Design review of a nanobody against a Saccharicrinis aurantiacus response regulator

The target is a response regulator from Saccharicrinis aurantiacus, possibly a single domain of the protein: MKKVLIVEDAMDSRVAMSKVLSKFNIEVLEAENGREAWDIIIKHHPHLILMDVHIPEIDGLDILKEMKAEWIETPVVMLSGDESTTIRESCFILGAKQFINKPIRANDLKNIVNEYI

The starting binder is a nanobody (VHH): QVQLVESGGGLVQPGGSLRLSCAASGFTLGTSVVGWYRQAPGKQRELVARFFDGEEPYYADSVKGRFTISGDNAKNTVYLQMNSLKPEDTAVYYCNAIRLGSGLPSSKNKYWGQGTQVTVSS

Co-folded model of the target and the binder:
Amino acid sequence: MKKVLIVEDAMDSRVAMSKVLSKFNIEVLEAENGREAWDIIIKHHPHLILMDVHIPEIDGLDILKEMKAEWIETPVVMLSGDESTTIRESCFILGAKQFINKPIRANDLKNIVNEYI
Amino acid sequence: QVQLVESGGGLVQPGGSLRLSCAASGFTLGTSVVGWYRQAPGKQRELVARFFDGEEPYYADSVKGRFTISGDNAKNTVYLQMNSLKPEDTAVYYCNAIRLGSGLPSSKNKYWGQGTQVTVSS
């Protein structure tokens, strides 16, 4: 069964995404901070990661950087309420597959699952 | 005091098999995430397989169905069984171990072996 990791510190947002994703034949993993996210990535090998840019402990950009350094090629879709061109460009330079401004919609999640899962 | 040692490399004909070992001293492999990597001359190092005791292993697409990673906690060792070897599998194979719960990899929670050569040639 394919695994999707959601990395989001806001509980309401995390629950909403998980509920939409639960309608697919996938296992949904959740992390509320970067330290948990990193442990899940190396232990469980998710097939897709949905990750907020700004998360506690270890920031989302630092996770991307470390995945690149550890040869982890899992597709990452970055989520952000920040419209900065600099942050968006940094995500892509570090290997993110997509960057989506929050709020993420159910149709966005469906399209992402269909593309990467 | 902490050490990872790979062994089991060698020269083998296409279609042959080898079993690589990654033995740890100074820490417990059973509570670490263990990875096998390989680097061929002139190419970037790549992840081959990743293992954590009790979880389903990860395999790169290029080795799925041919390679099997497994552990033996009593010997503090992780194995990579390589079957149906092809010339493109020729590389130096490295194991590493990353301790969980310590944040991003650092010299204090991530360890590499020195590597073992695998050569697949007719």
């Amino acid at each position: 069964m394919k695994k999707v990791l959601i990395v989001e510190d806001a509980m309401d947002s995390r629950v909403a995404m998980s509920k939409v994703l639960s309608k697919f034949n996938i296992e949904v993993l959740e992390a509320e901070n970067g330290r948990e996210a990193w442990d899940i990535i190396i232990k469980h090998h998710p097939h897709l990661i949905l990750m907020d840019v700004h998360i506690p402990e270890i920031d989302g950009l630092d996770i991307l950087k470390e995945m690149k350094a550890e040869w982890i090629e899992t597709p990452v879709v970055m989520l952000s309420g920040d419209e900065s061109t600099t942050i968006r460009e940094s995500c892509f330079i570090l290997g993110a597959k997509q960057f989506i401004n929050k709020p993420i919609r159910a149709n966005d999640l469906k399209n992402i699952v269909n593309e990467y899962i | 005091q902490v050490q990872l040692v790979e062994s089991g490399g060698g020269l083998v004909q296409p279609g042959g098999s080898l079993r690589l070992s990654c033995a740890a001293s100074g820490f417990t492999l059973g509570t670490s995430v263990v990875g096998w990597y390989r680097q061929a001359p002139g190419k970037q190092r790549e992840l081959v397989a990743r293992f954590f005791d009790g979880e389903e292993p990860y395999y790169a697409d290029s080795v799925k169905g041919r390679f099997t990673i497994s552990g033996d906690n009593a010997k503090n060792t992780v194995y990579l069984q390589m079957n149906s070897l092809k010339p493109e599998d020729t590389a130096v194979y490295y194991c590493n171990a990353i301790r969980l719960g310590s944040g991003l990899p650092s010299s204090k929670n991530k360890y590499w072996g020195q590597g073992t050569q695998v050569t697949v040639s007719s």

The site takes in the target's helical stretch from Trp38 to His44, the loop residues His45 and Ile58, and a second stretch running from helical Glu66 and Glu70 into Trp71 and Ile72. It mixes exposed hydrophobic side chains with charged ones. At the start, the binder's CDR1 meets target Ile42, CDR2 covers Ile42 to His45, CDR3 reaches across Trp38, Asp39 and the glutamates, and the framework rests against Trp71. Residues are numbered sequentially along each chain, not by an antibody scheme.

All structures and effects on binding here are computed predictions, not measurements. Each candidate is built on the incumbent, the best design so far, and compared with it.

Candidate 1. The binder bearing phenylalanine in place of Pro105 is predicted to stick to the target less well than the incumbent. This CDR3 proline sits against target Trp38, Glu66 and Glu70, whereas the variant cannot be placed reliably on the target. A compact ring fits here, and the much larger aromatic one may crowd those neighbours. Pro105 stays.

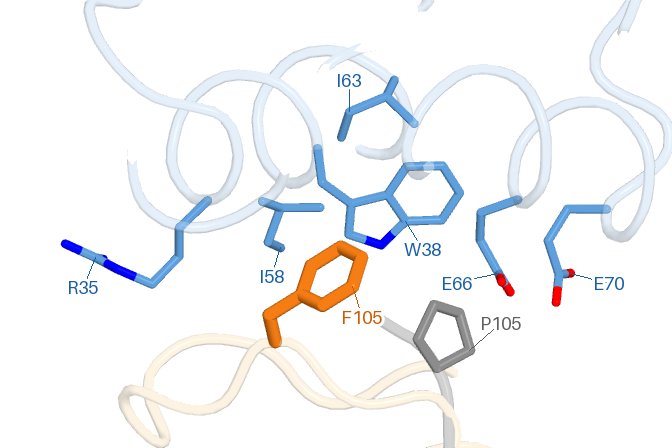
Phenylalanine in place of Pro105, overlaid on the earlier pose near target Trp38, Glu66 and Glu70, with the old side chain gray, the new one orange and target residues blue. Only one of the repeated predictions is pictured each time, with dashes for its possible hydrogen bonds; some don't hold up in repeat predictions, and the text doesn't count them.

Candidate 2. Binding under aspartate in place of Glu56 and arginine in place of Gly103 is predicted to be impaired. Glu56 in CDR2 has no lasting contact with the target, and Gly103 in CDR3 only brushes target Trp38 and Ile58. With both changed, the binding geometry becomes uncertain. A long, charged side chain may be hard to fit at the glycine's position, but the effects cannot be separated. Neither substitution is kept.

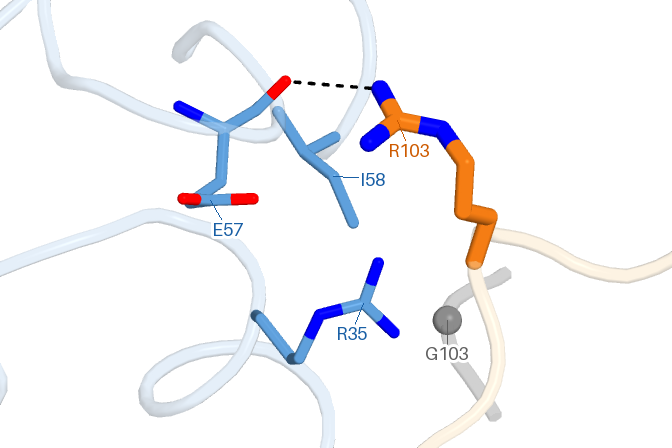
Arginine in place of Gly103, with target Arg35, Glu57 and Ile58.

Candidate 3. This candidate has tyrosine in place of Gly101, and is predicted to bind about as strongly as the incumbent. The CDR3 glycine hydrogen-bonds through its backbone to target Asp39. Tyrosine keeps that bond and adds packing against the same residue. There is evidently room for a ring, although the added contact brings no clear benefit, and the incumbent stands.

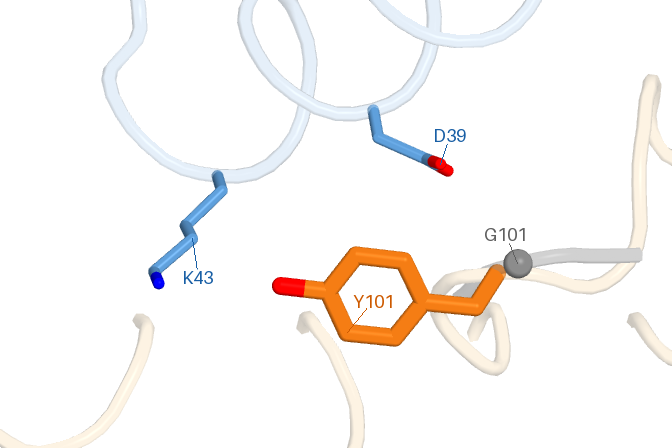
Tyrosine in place of Gly101, with target Asp39 and Lys43.

Candidate 4. If valine is introduced in place of Gly103, the predicted verdict for binding is impairment. The glycine's light touch on target Trp38 and Ile58 gives way to a complex with no dependable arrangement. Hydrophobic neighbours might seem to invite valine, but its branched side chain may lack room or restrict a backbone shape that glycine allows. Either reading also fits the earlier arginine. Gly103 is retained.

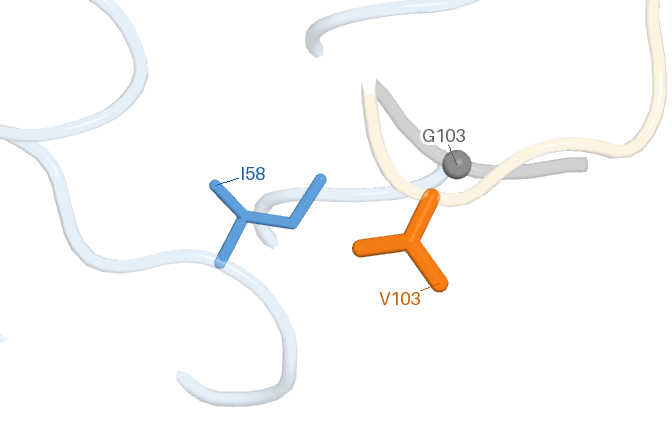
Valine in place of Gly103, beside target Ile58.

Candidate 5. When aspartate in place of Asn96 and lysine in place of Pro105 are modelled, the complex is greatly destabilized. In the incumbent's CDR3, Asn96 grazes target Glu70 and Pro105 lies against Trp38, Glu66 and Glu70; the variant finds no convincing position. Aspartate would put a negative charge near Glu70, while lysine, despite its complementary charge, swaps a compact ring for a long, flexible chain. Either could contribute, and both are dropped.

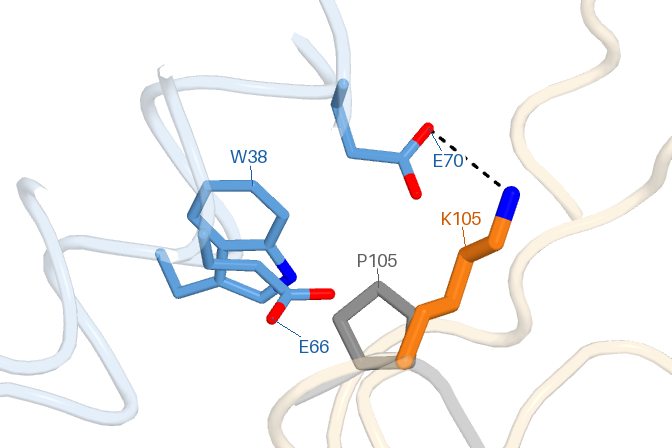
Lysine in place of Pro105, with target Trp38, Glu66 and Glu70.

Candidate 6. With methionine in place of Leu100 and tyrosine in place of Pro105, the binder is expected to bind the target worse. Leu100 in CDR3 normally rests on target Asp39 and Ile42, and Pro105 on Trp38 and the glutamates, but no trustworthy pose emerges for the variant. The tyrosine echoes the bulky phenylalanine at 105, though methionine may share the responsibility. The incumbent is unchanged.

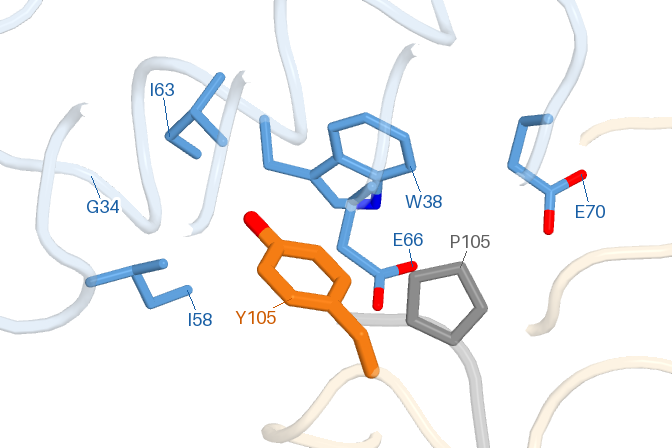
Tyrosine in place of Pro105, with target Trp38, Ile58, Glu66 and Glu70.

Candidate 7. The binder bearing glutamine in place of Arg50 is predicted to stick to the target far less well than the incumbent. Arg50 in CDR2 lies against target Ile42, His45 and Ile72, and without it the docking is unresolved. Its contacts are packing rather than a salt bridge, so its reach and flat guanidinium group may be what glutamine cannot replace. A role for its charge remains possible. Arg50 stays.

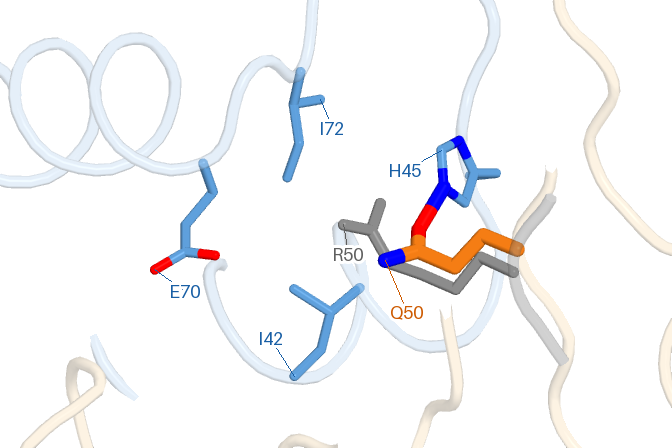
Glutamine in place of Arg50, with target Ile42, His45, Glu70 and Ile72.

Candidate 8. Binding under alanine in place of Val33 and valine in place of Glu55 is predicted to be improved. In CDR1, the smaller alanine still meets target Ile42. In CDR2, valine keeps the glutamate's packing on target Lys43 and His44 but gives up its hydrogen bond to His44. Elsewhere, binder Tyr37 gains a hydrogen bond to the backbone of target Glu70, Asn96 also bonds to Glu70, and Leu104 reaches target Asp62. The smaller side chains may let the binder settle more favourably, though neither can be credited alone. Both pass into the new incumbent.

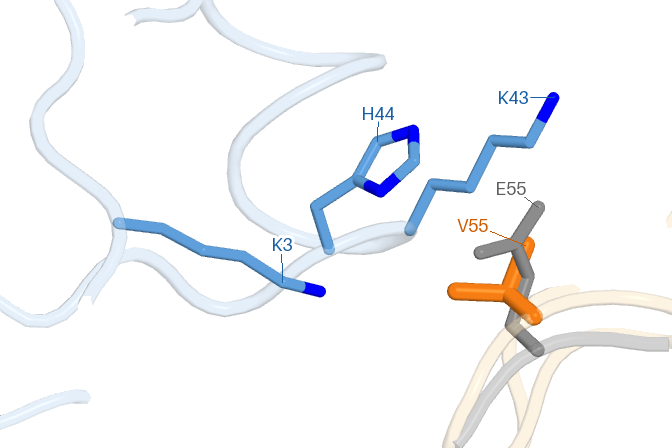
Valine in place of Glu55, with target Lys3, Lys43 and His44.

Candidate 9. This candidate has valine in place of Arg50 and phenylalanine in place of Leu100, and is predicted to bind more weakly than the incumbent. The binder adopts a different pose. Position 50 leaves target Ile42 for Thr86, while position 100 leaves Asp39, Ile42 and Lys43 for Asp59 and Leu61. These new contacts reflect relocation and say little about fit at the original site. Neither substitution is carried forward.

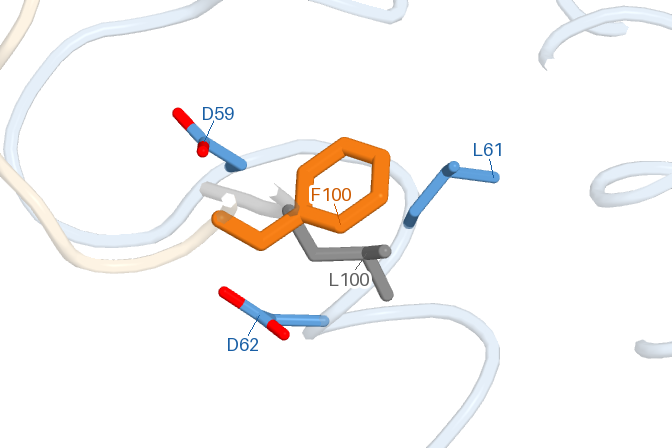
Phenylalanine in place of Leu100, with the old binder overlaid on the new pose near target Asp59, Leu61 and Asp62.

Candidate 10. If tyrosine is introduced in place of Ser32, the predicted verdict for binding is improvement. Neither residue at this CDR1 position holds a contact with the target. Binder Ala33 and Ile98 even lose their packing on target Ile42, as does Val55 on His44. The contacts do not explain the gain, and an effect on loop shape is only a possibility. Tyr32 joins the incumbent.

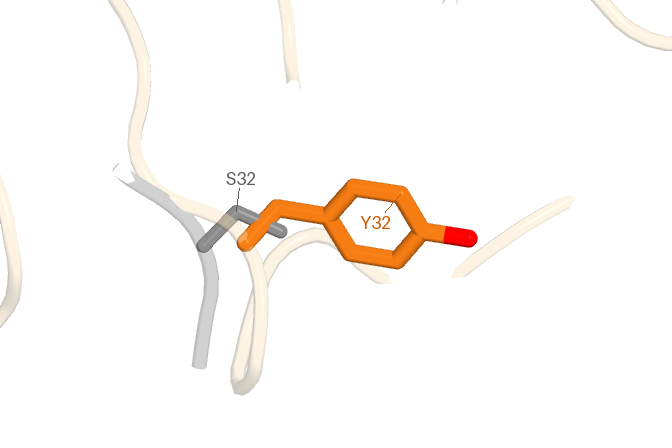
Tyrosine in place of Ser32, with no target residue near enough to be drawn.

Candidate 11. When leucine in place of Arg50 and arginine in place of Tyr58 are modelled, the complex is greatly destabilized. In the incumbent these CDR2 residues rest on target Ile42 and His45, respectively, while the variant has no well-defined placement. Leucine lacks arginine's reach, and the new arginine removes an aromatic partner for the histidine. The result agrees with the other replacements of Arg50 but does not isolate Tyr58. Both substitutions are discarded.

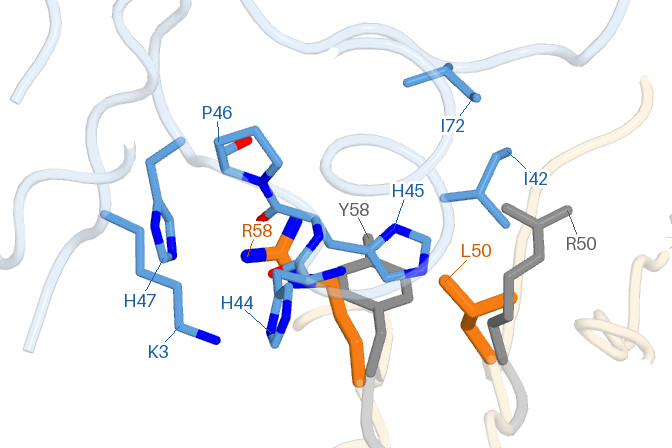
Leucine in place of Arg50 and arginine in place of Tyr58, overlaid on the earlier pose near target Ile42, His44, His45 and Ile72.

Candidate 12. With leucine in place of Arg50 and phenylalanine in place of Leu104, the binder is expected to bind the target far worse. Arg50 contacts target Ile42, and Leu104 in CDR3 nestles among target Trp38, Ile58, Asp62 and Glu66. The variant's orientation is again uncertain. A rigid ring may overfill the leucine's niche, but losing the arginine could be explanation enough. The incumbent holds.

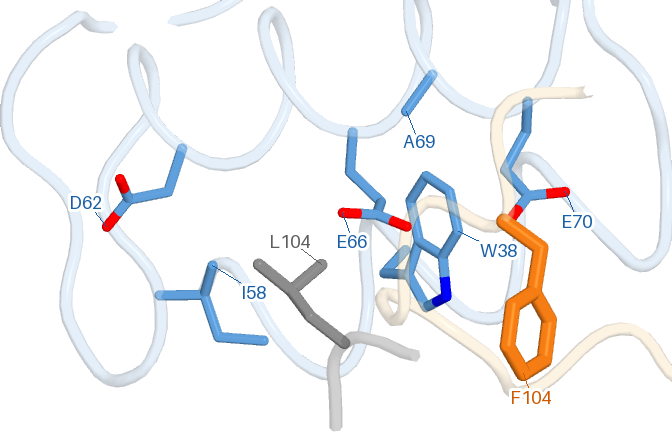
Phenylalanine in place of Leu104, overlaid on the earlier pose near target Trp38, Ile58, Asp62 and Glu66.

Candidate 13. The binder bearing alanine in place of Leu100 is predicted to stick to the target better than the incumbent. Leucine presses on target Asp39, Ile42 and Lys43, which alanine only skims. Binder Ala33 and Ile98 regain target Ile42, and Val55 shifts from target Lys43 to His44. Removing bulk from this partly charged surface appears to let the neighbouring residues seat better. Ala100 is carried forward.

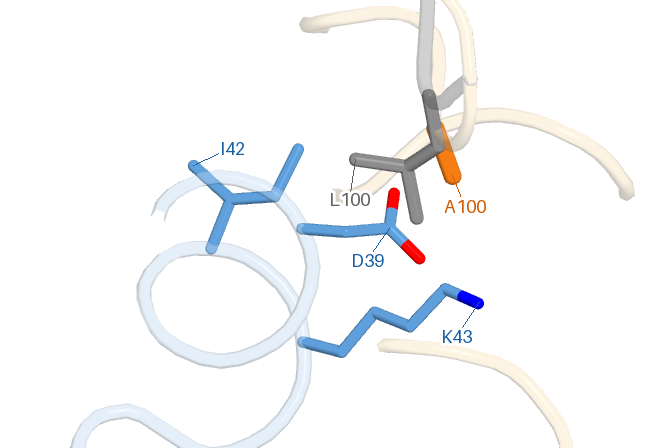
Alanine in place of Leu100, with target Asp39, Ile42 and Lys43.

Candidate 14. Binding under phenylalanine in place of Ala100 is predicted to be impaired. The ring turns alanine's faint contact into packing on target Asp39 and Lys43, and binder Val55 recovers Lys43. More contact does not help here, perhaps because a large nonpolar group covers charged residues without giving them polar partners. Ala100 remains.

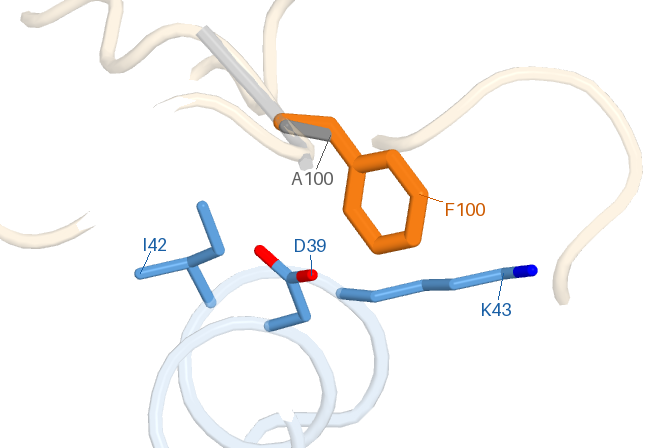
Phenylalanine in place of Ala100, with target Asp39, Ile42 and Lys43.

Candidate 15. This candidate has threonine in place of Pro105, and is predicted to bind about as strongly as the incumbent. Proline's packing on target Trp38 and Glu66 disappears, and threonine makes no persistent contact. Gains elsewhere may compensate: binder Gln44 meets target Trp71, binder Asp61 forms a salt bridge with target Lys2, and binder Asn96 hydrogen-bonds to target Glu70. Proline is thus replaceable in this background, suggesting that size was the difficulty with the earlier replacements. The incumbent keeps Pro105.

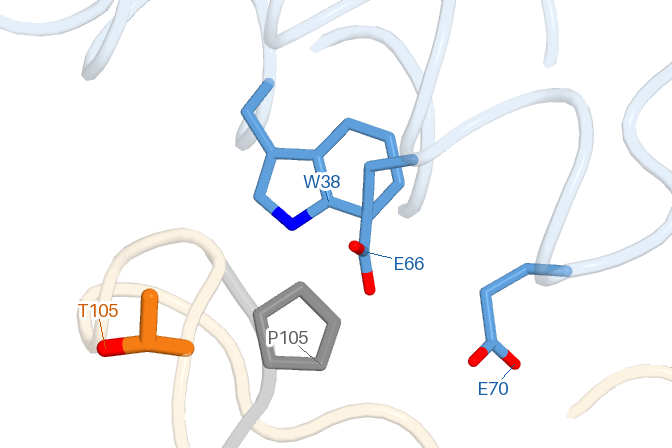
Threonine in place of Pro105, with target Trp38, Glu66 and Glu70.

Candidate 16. If lysine in place of Arg99 and tyrosine in place of Gly101 are introduced, the predicted verdict for binding is improvement. In CDR3, lysine stays at the fringe of target Ile42, as arginine does. Tyrosine preserves the backbone hydrogen bonds to target Arg35 and Asp39, packs on Asp39 and Lys43, and hydrogen-bonds to Lys43. Binder Gly103 loses a backbone bond to target Trp38. A ring with a hydroxyl plausibly suits this charged surface, but the same tyrosine is neutral in candidate 3, so the lysine or the intervening changes may matter. Both substitutions are kept.

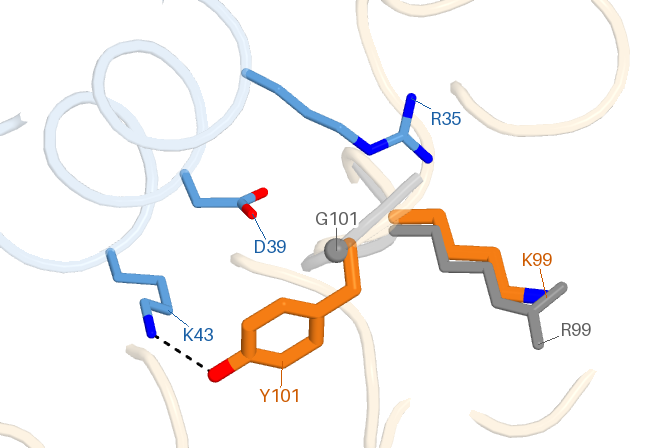
Tyrosine in place of Gly101 and lysine in place of Arg99, with target Arg35, Asp39 and Lys43.

Candidate 16 is the best design overall, with a confidently modelled interface and predicted binding far better than the start. It carries Tyr32, Ala33, Val55, Lys99, Ala100 and Tyr101: QVQLVESGGGLVQPGGSLRLSCAASGFTLGTYAVGWYRQAPGKQRELVARFFDGVEPYYADSVKGRFTISGDNAKNTVYLQMNSLKPEDTAVYYCNAIKAYSGLPSSKNKYWGQGTQVTVSS

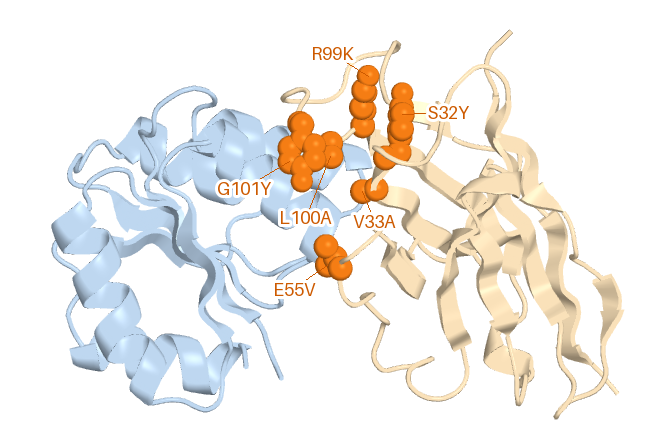
The whole final complex, with the target pale blue, the binder pale orange and the side chains that differ from the start as orange spheres.

The predictions favor a binder that covers target Ile42, Trp38 and Trp71 and offers polar partners to the charges around them. At Ile42 they favor the long side chain of binder Arg50, alongside Ala33 and Ile98. On target Lys43, His44 and His45, the final model places binder Phe52, Val55, and Leu47 with Tyr58, respectively. Binder Leu104 and Pro105 cover target Trp38, while framework Tyr37, Arg45 and Trp112 surround Trp71. Binder Lys110 supplies a positive charge for target Glu66 and Glu70. Most of these residues are never varied alone, so their roles rest on modelled contacts.

In CDR3, the predictions favor a small residue at 100, glycine at 103 and a compact residue at 105. Position 101 has room for tyrosine, with its backbone bonded to target Arg35 and Asp39 and its side chain reaching Lys43. Tyr32 in CDR1 is also favored, for reasons the contacts leave open. The changes to avoid, on these predictions, are replacing Arg50 and adding bulk at 100, 103 or 105, even where a larger side chain promises more contact.